The target is a bacterial carrier domain-containing protein, or possibly one domain of it. The site combines a helical surface with a neighboring loop rich in acidic side chains.

Target sequence: MNSETIDSRVIGALREIAPEIEDEELSSDVPLRDQVDLDSMDWLNFLVRLHAVFGVDIPESDYATLVTVEDIVEYIASQTHT

Starting nanobody: QVQLVESGGGLVQAGGSLRLSCAASGIVVEYIDMAWYRQDPGKQRALVARINRDGSTNYDDSVKGRFTISRDNAKNTVHLQMNSLKPEDTAVYYCNALKPSILLNYWGQGTQVTVSS

Here is the predicted structure of the unmutated complex.
């Protein structure tokens, strides 16, 4: 059962990795790493969390395409289709 | 998911009027803080007008008395009525929605407003 929107679940996963941004406004179309201070390990942990939450495999070759929240939401939406 | 589509921009002479529209999907404008921003080349987007979910409004001082933001809940649309336009109002105008449950701002593609003297 999936009643939550993809964007809400992505943001939830991000805030689990970086709980300090719980009350911060973000923009869906701005590079996420320009809005949130994530080091390389946090970024990787975030992508691993997305795999766990959505059941999608994100190959390393696709990492560079996942720049904004919009990019991530679109990517996940495309991967939930068979 | 969330989509904001602006329309109503164009070329108008100083002193004229335009009405911008923002059609929203994936959100319900009645329950969302909605706004219009504008952007000059090389600058960040600047707030023009906001209509909060409680119906209260805020305006940049430069547009007070000339611009009116309004919401049509039945059509899920937000409008910016722009009267007494000046050349300095020339900019790309963006619709903005703040989704409050996740504090995420969504933006439209922008519509160009050009005011000639």
């Amino acid at each position: 059962m999936n009643s939550e929107t993809i964007d809400s679940r992505v943001i939830g996963a991000l805030r689990e990795i970086a709980p300090e941004i719980e009350d911060e406004e973000l923009s869906s179309d701005v590079p996420l790493r320009d809005q949130v201070d994530l080091d390389s390990m946090d970024w990787l942990n975030f992508l691993v969390r997305l795999h766990a939450v959505f059941g999608v495999d994100i190959p390393e070759s696709d990492y560079a395409t996942l720049v904004t929240v919009e990019d991530i939401v679109e990517y996940i939406a495309s991967q939930t289709h068979t | 998911q969330v989509q904001l589509v602006e329309s109503g921009g164009g070329l108008v002479q100083a002193g004229g009027s335009l009405r911008l529209s923002c059609a929203a999907s994936g959100i319900v404008v009645e329950y969302i803080d909605m706004a219009w921003y504008r952007q000059d080349p090389g600058k960040q987007r600047a707030l023009v007008a906001r209509i909060n979910r409680d119906g209260s409004t805020n305006y940049d001082d430069s547009v007070k008395g000339r611009f009116t933001i309004s919401r049509d809940n039945a059509k899920n649309t937000v409008h910016l009525q722009m009267n007494s336009l000046k050349p300095e109002d020339t900019a790309v105008y963006y619709c903005n929605a703040l989704k409050p449950s996740i504090l995420l701002n969504y933006w439209g593609q922008g519509t160009q407003v050009t005011v000639s003297s």

Numbering runs sequentially along each chain rather than following an antibody scheme. The target's helices contribute E4, D7, S8, I11, R15 and V69 to the site, and the loop runs from E22 to D29. The nanobody meets this surface mainly through CDR3.

All structures here are modeled, so every effect on binding is a prediction rather than a measurement. Each trial makes one substitution in the nanobody and compares it with the baseline, the best design so far.

## Trial 1: L98D

Is the L98D variant predicted to be the better binder? No, it is predicted to be far worse. The binder's L98, in CDR3, rests against target E25, and with aspartate the model finds no reliable pose. Placing a negative charge beside that glutamate probably causes repulsion.

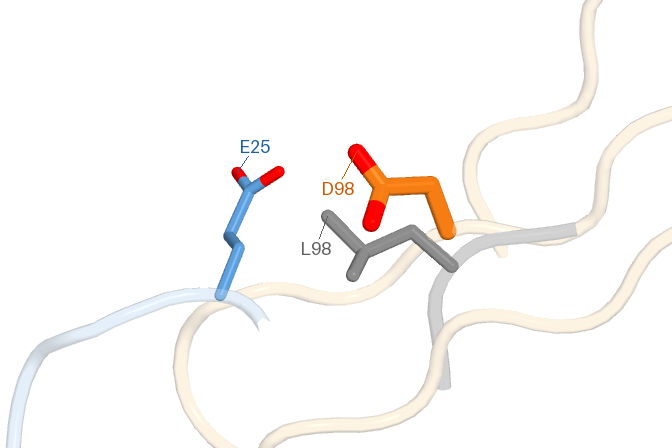
L98D laid onto the baseline pose near target E25, with the old side chain gray, the new one orange and target residues blue. Dashes in these pictures mark polar contacts in a single prediction; the text goes by what most predictions agree on, which may be fewer bonds.

## Trial 2: L98I

Would L98I hurt the binder's grip? Yes, it is expected to weaken binding. Isoleucine still lies against target E25, so the contacts do not explain the loss. Its branch close to the backbone may fit less comfortably.

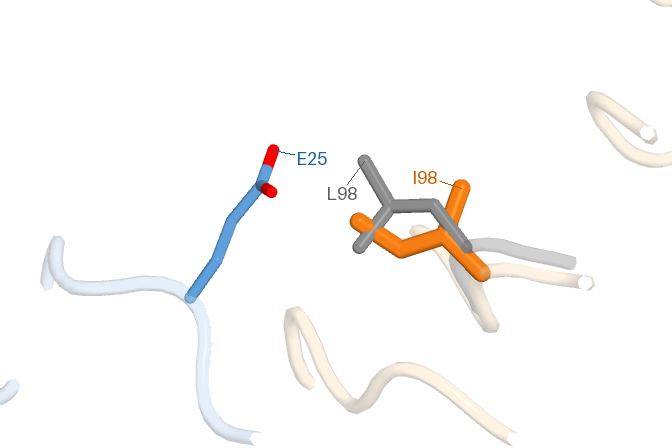
L98I beside target E25.

## Trial 3: L104R

How would binding shift with L104R? It would likely weaken greatly. The binder's L104, also in CDR3, nestles among target I11, L26, S27, S28 and V69. Arginine leaves no dependable pose, probably because this largely nonpolar pocket cannot accommodate a long, charged side chain.

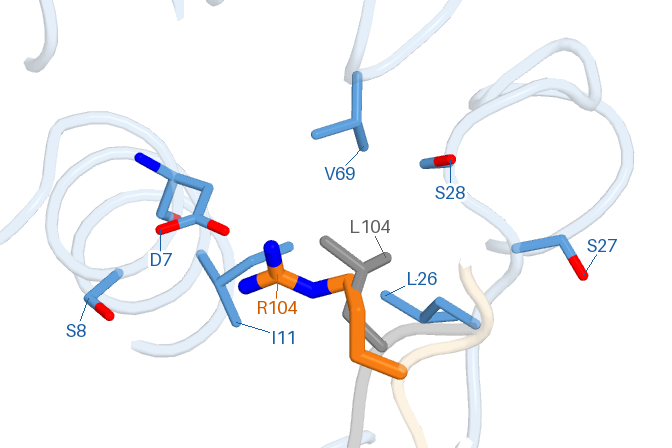
L104R laid onto the baseline pose, with target residues including I11, L26, S27, S28 and V69.

## Trial 4: N105H

Is N105H predicted to improve the binder? Yes, it is predicted to bind better. In CDR3, both asparagine and histidine hydrogen-bond to target E25 and pair their backbone with target L26 and S28. Histidine trades asparagine's side-chain bond to the L26 backbone for packing against that residue. The ring may help by covering more surface while remaining polar. N105H joins the baseline.

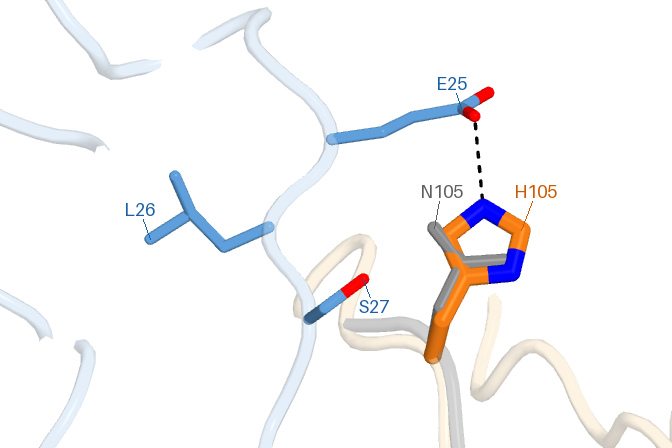
N105H beside target E25, L26 and S27.

## Trial 5: L103Q

Would L103Q loosen the binder's hold? Yes, weaker binding is predicted. The binder's L103 lies across target D23, E24 and E25, and its backbone bonds to that of target L26. Glutamine keeps the backbone pairing and adds hydrogen bonds to the D23 and E24 backbone, but stops packing against E24. The new bonds may not repay the cost of taking a polar group out of water.

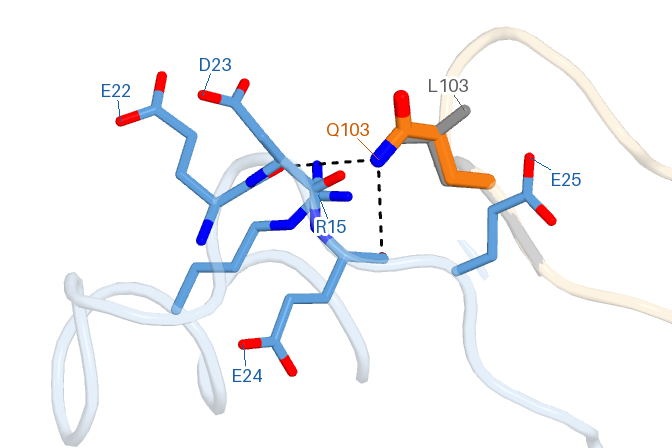
L103Q with target R15 and E22 through E25.

## Trial 6: L103Y

What would L103Y do to binding? It would likely weaken it. Tyrosine retains the backbone pairing with target L26 and rests on D23 and E25. Like glutamine, it loses the packing against E24, which suggests that leucine's shape suits this stretch of loop better.

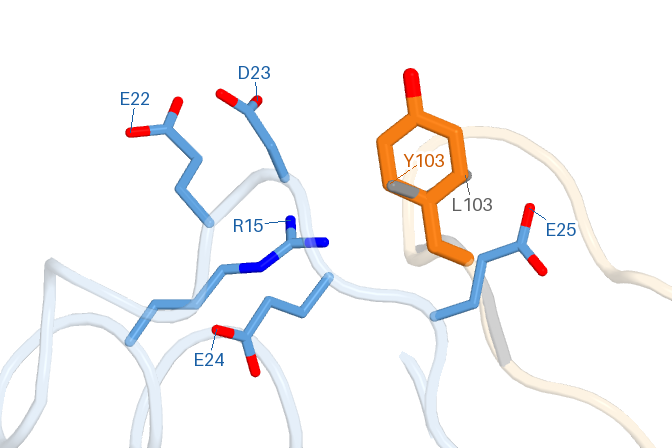
L103Y with target R15 and E22 through E25.

## Trial 7: S101I

Is the S101I variant predicted to bind more strongly? Yes, the model favors it. The binder's S101, in CDR3, only grazes target R15, whereas I101 hydrogen-bonds to it through the backbone. Isoleucine's side chain makes no steady target contact, so it may act by shaping the binder's loop. The baseline now carries S101I and N105H.

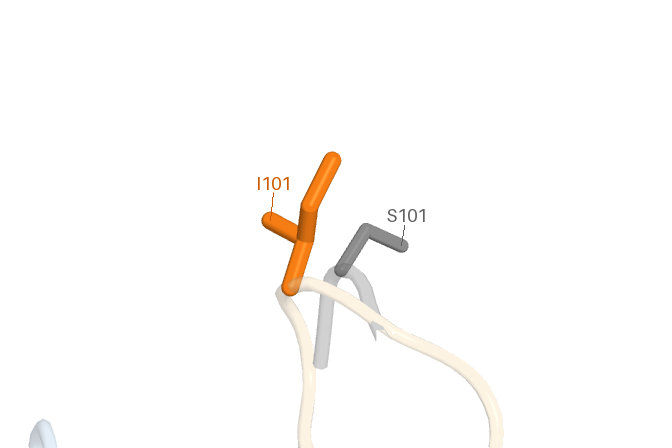
S101I, with no target residue close enough to be drawn.

## Trial 8: L98Y

Would L98Y hurt the binder's grip? Yes, binding is expected to weaken. Tyrosine keeps leucine's packing against target E25 and adds a hydrogen bond to it. Elsewhere, however, the binder's I101 loses its bond to target R15, and its H105 no longer packs against target L26. The larger ring may nudge CDR3 out of position.

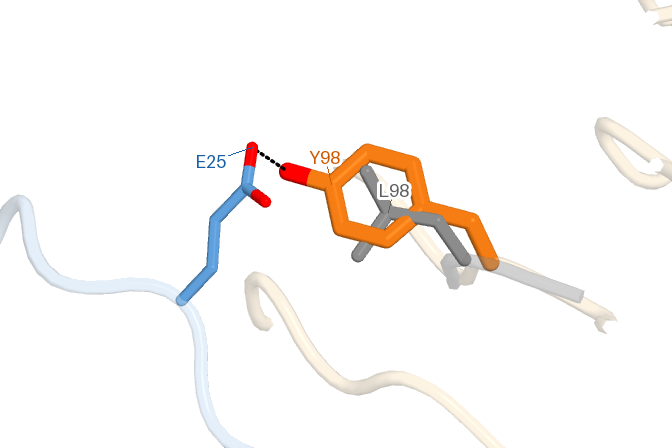
L98Y beside target E25.

## Trial 9: L104M

How would binding respond to L104M? It would probably weaken. Methionine touches the same target residues as leucine: I11, L26, S27, S28 and V69. The contacts leave the decline unexplained, though a flexible, unbranched chain may fill the pocket less snugly.

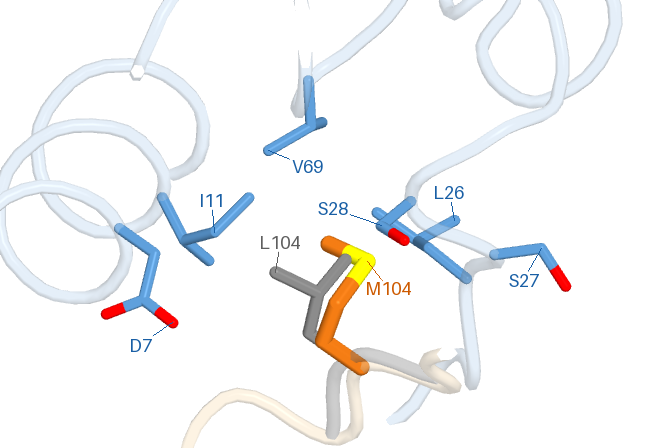
L104M among target D7, I11, L26, S27, S28 and V69.

## Trial 10: G26E

Is G26E predicted to make a better binder? No, the prediction is about the same. The binder's position 26 is in CDR1, and neither glycine nor glutamate makes lasting contact with the target, which probably explains the indifference. The baseline keeps glycine.

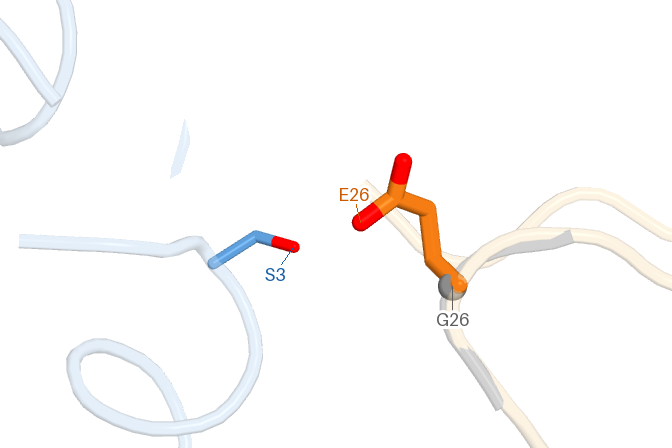
G26E with target S3.

## Trial 11: L104K

Would L104K cost the binder its grip? Yes, predicted binding falls sharply. With lysine replacing the leucine that sits against target I11, L26 and V69, no trustworthy pose emerges. As with arginine, burying a charge is the likely problem, even on a target this acidic.

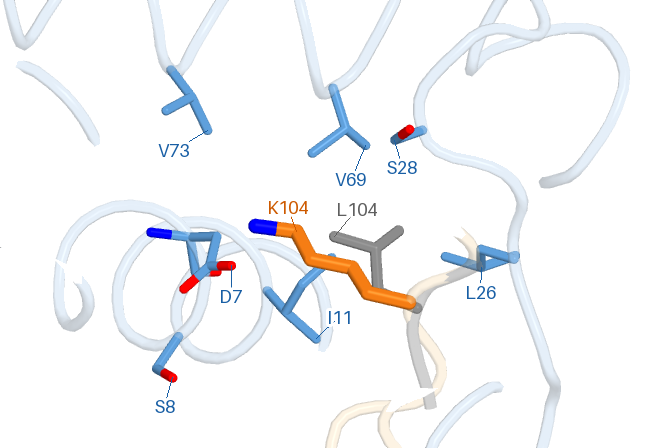
L104K laid onto the baseline pose, with target residues including D7, I11, L26, S28 and V69.

## Trial 12: K99S

How would binding shift with K99S? It would likely become much weaker. The binder's K99, in CDR3, lies against target D7 and forms a salt bridge with it, while the short, neutral serine makes no steady contact. The binder's Y106 gains packing against D7 but loses it against target S28, and the bond from binder I101 to target R15 disappears. The salt bridge seems to help hold the wider loop in place.

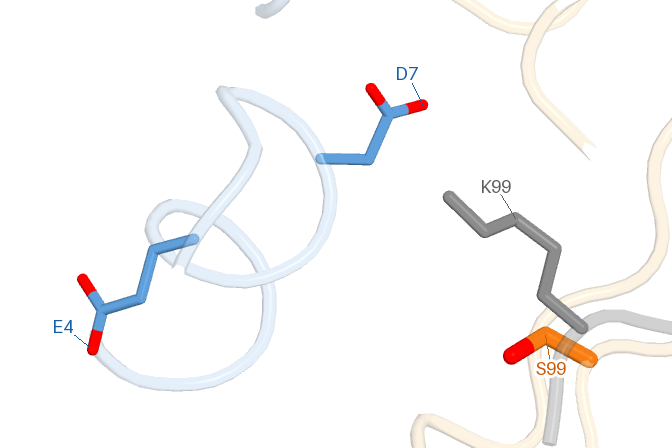
K99S near target E4 and D7.

## Trial 13: I102K

Is the I102K variant predicted to be the stronger binder? No, it is predicted to be much weaker. The binder's I102, in CDR3, packs against D7, S8 and I11 on a target helix, and its backbone bonds to target R15. Lysine yields no reliable pose. It probably forfeits a close nonpolar fit, and may also be repelled by R15.

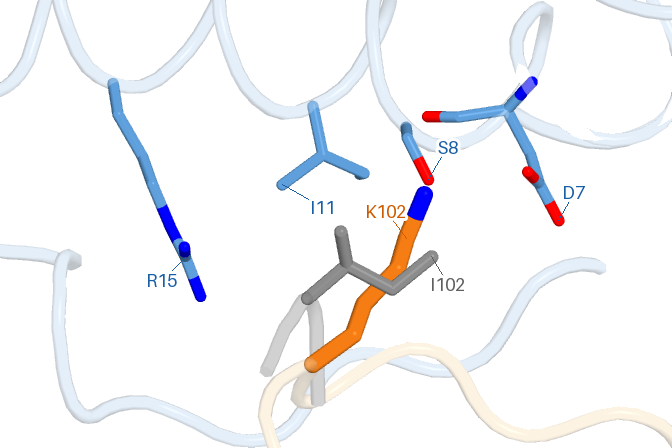
I102K laid onto the baseline pose, with target D7, S8, I11 and R15.

## Trial 14: H105N

Would H105N weaken the binder's hold? Yes, and the predicted loss is large. In the current baseline, H105 packs against target L26 and S27 while hydrogen-bonding to E25, L26 and S28. Restoring asparagine leaves no dependable pose. This agrees with the earlier preference for histidine, but the contacts do not explain the severity, since the starting design has a pose with asparagine. The variant differs from that design only by S101I, so the effect of that substitution may depend on histidine at 105.

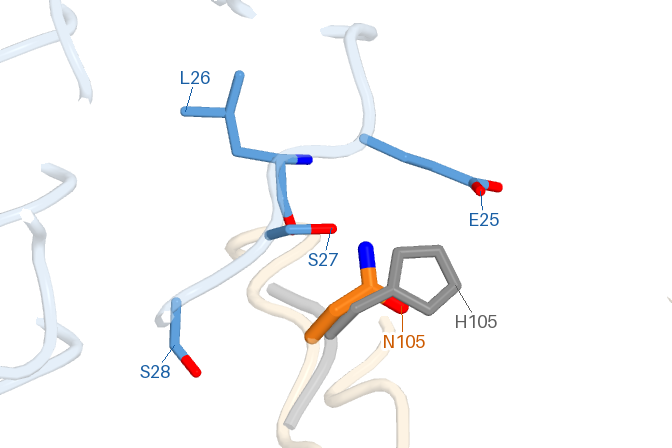
H105N laid onto the baseline pose, with target E25 through S28.

## Trial 15: Y106E

What would Y106E do to binding? It would probably weaken it severely. The binder's Y106, in CDR3, hydrogen-bonds to target D7 and leans on target S28. With glutamate, the model cannot place the binder with confidence. Losing the ring and bringing a negative charge toward D7 could both contribute.

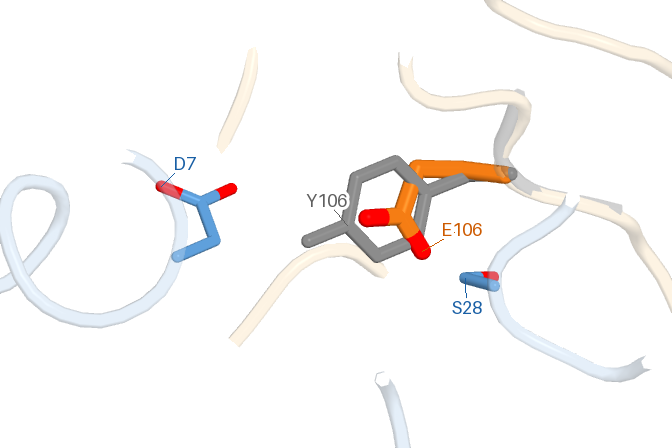
Y106E laid onto the baseline pose, with target D7 and S28.

## Trial 16: I102Q

Is I102Q predicted to improve binding? No, it is predicted to be far worse. Isoleucine's fit against target D7, S8 and I11 gives way to an uncertain pose. Glutamine is neutral, so charge alone seems unlikely to explain the losses at this position. Both replacements remove a branched, nonpolar side chain.

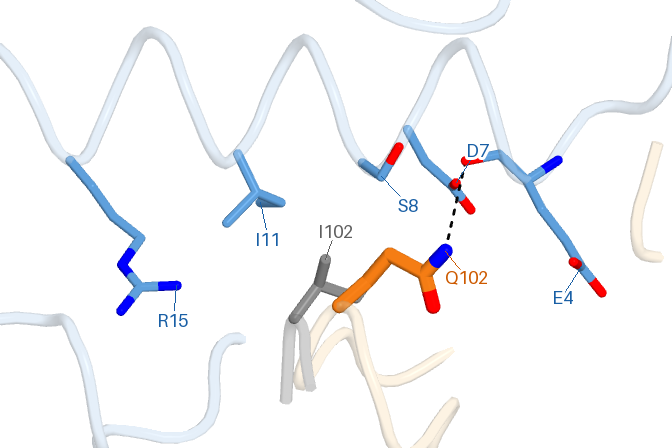
I102Q with target E4, D7, S8, I11 and R15.

## The best design

The best design carries S101I and N105H. It is predicted to bind far better than the starting nanobody, and its interface is modeled with confidence. Beyond CDR3, the binder's framework residue R45 forms a salt bridge with target D29, while its W107 hydrogen-bonds to target S27 and rests against D29.

Final sequence: QVQLVESGGGLVQAGGSLRLSCAASGIVVEYIDMAWYRQDPGKQRALVARINRDGSTNYDDSVKGRFTISRDNAKNTVHLQMNSLKPEDTAVYYCNALKPIILLHYWGQGTQVTVSS

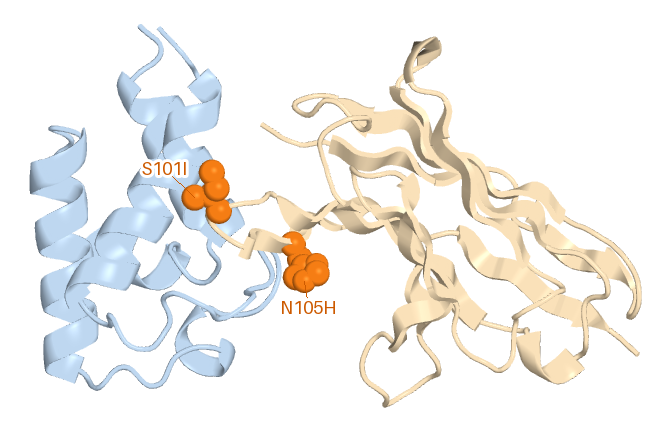
The final complex, with the target pale blue, the binder pale orange and the side chains changed from the start shown as orange spheres.

## What this target wants

The predictions favor a CDR3 that pairs its backbone with target L26 and S28 and anchors itself with branched, nonpolar side chains. On the binder, that means I102 against the helix, L104 in the pocket by target I11, L26 and V69, and L98 and L103 over the acidic loop. They also favor binder K99 and Y106 facing target D7, histidine at 105 beside target E25, and, alongside that histidine, isoleucine at 101.

They argue against polar or charged side chains at binder position 102, positive charge at 104, acids at 98 or 106, and giving up the salt bridge at 99. Even the conservative L98I and L104M are predicted to weaken binding, and an added hydrogen bond is no guarantee of improvement when packing is lost elsewhere.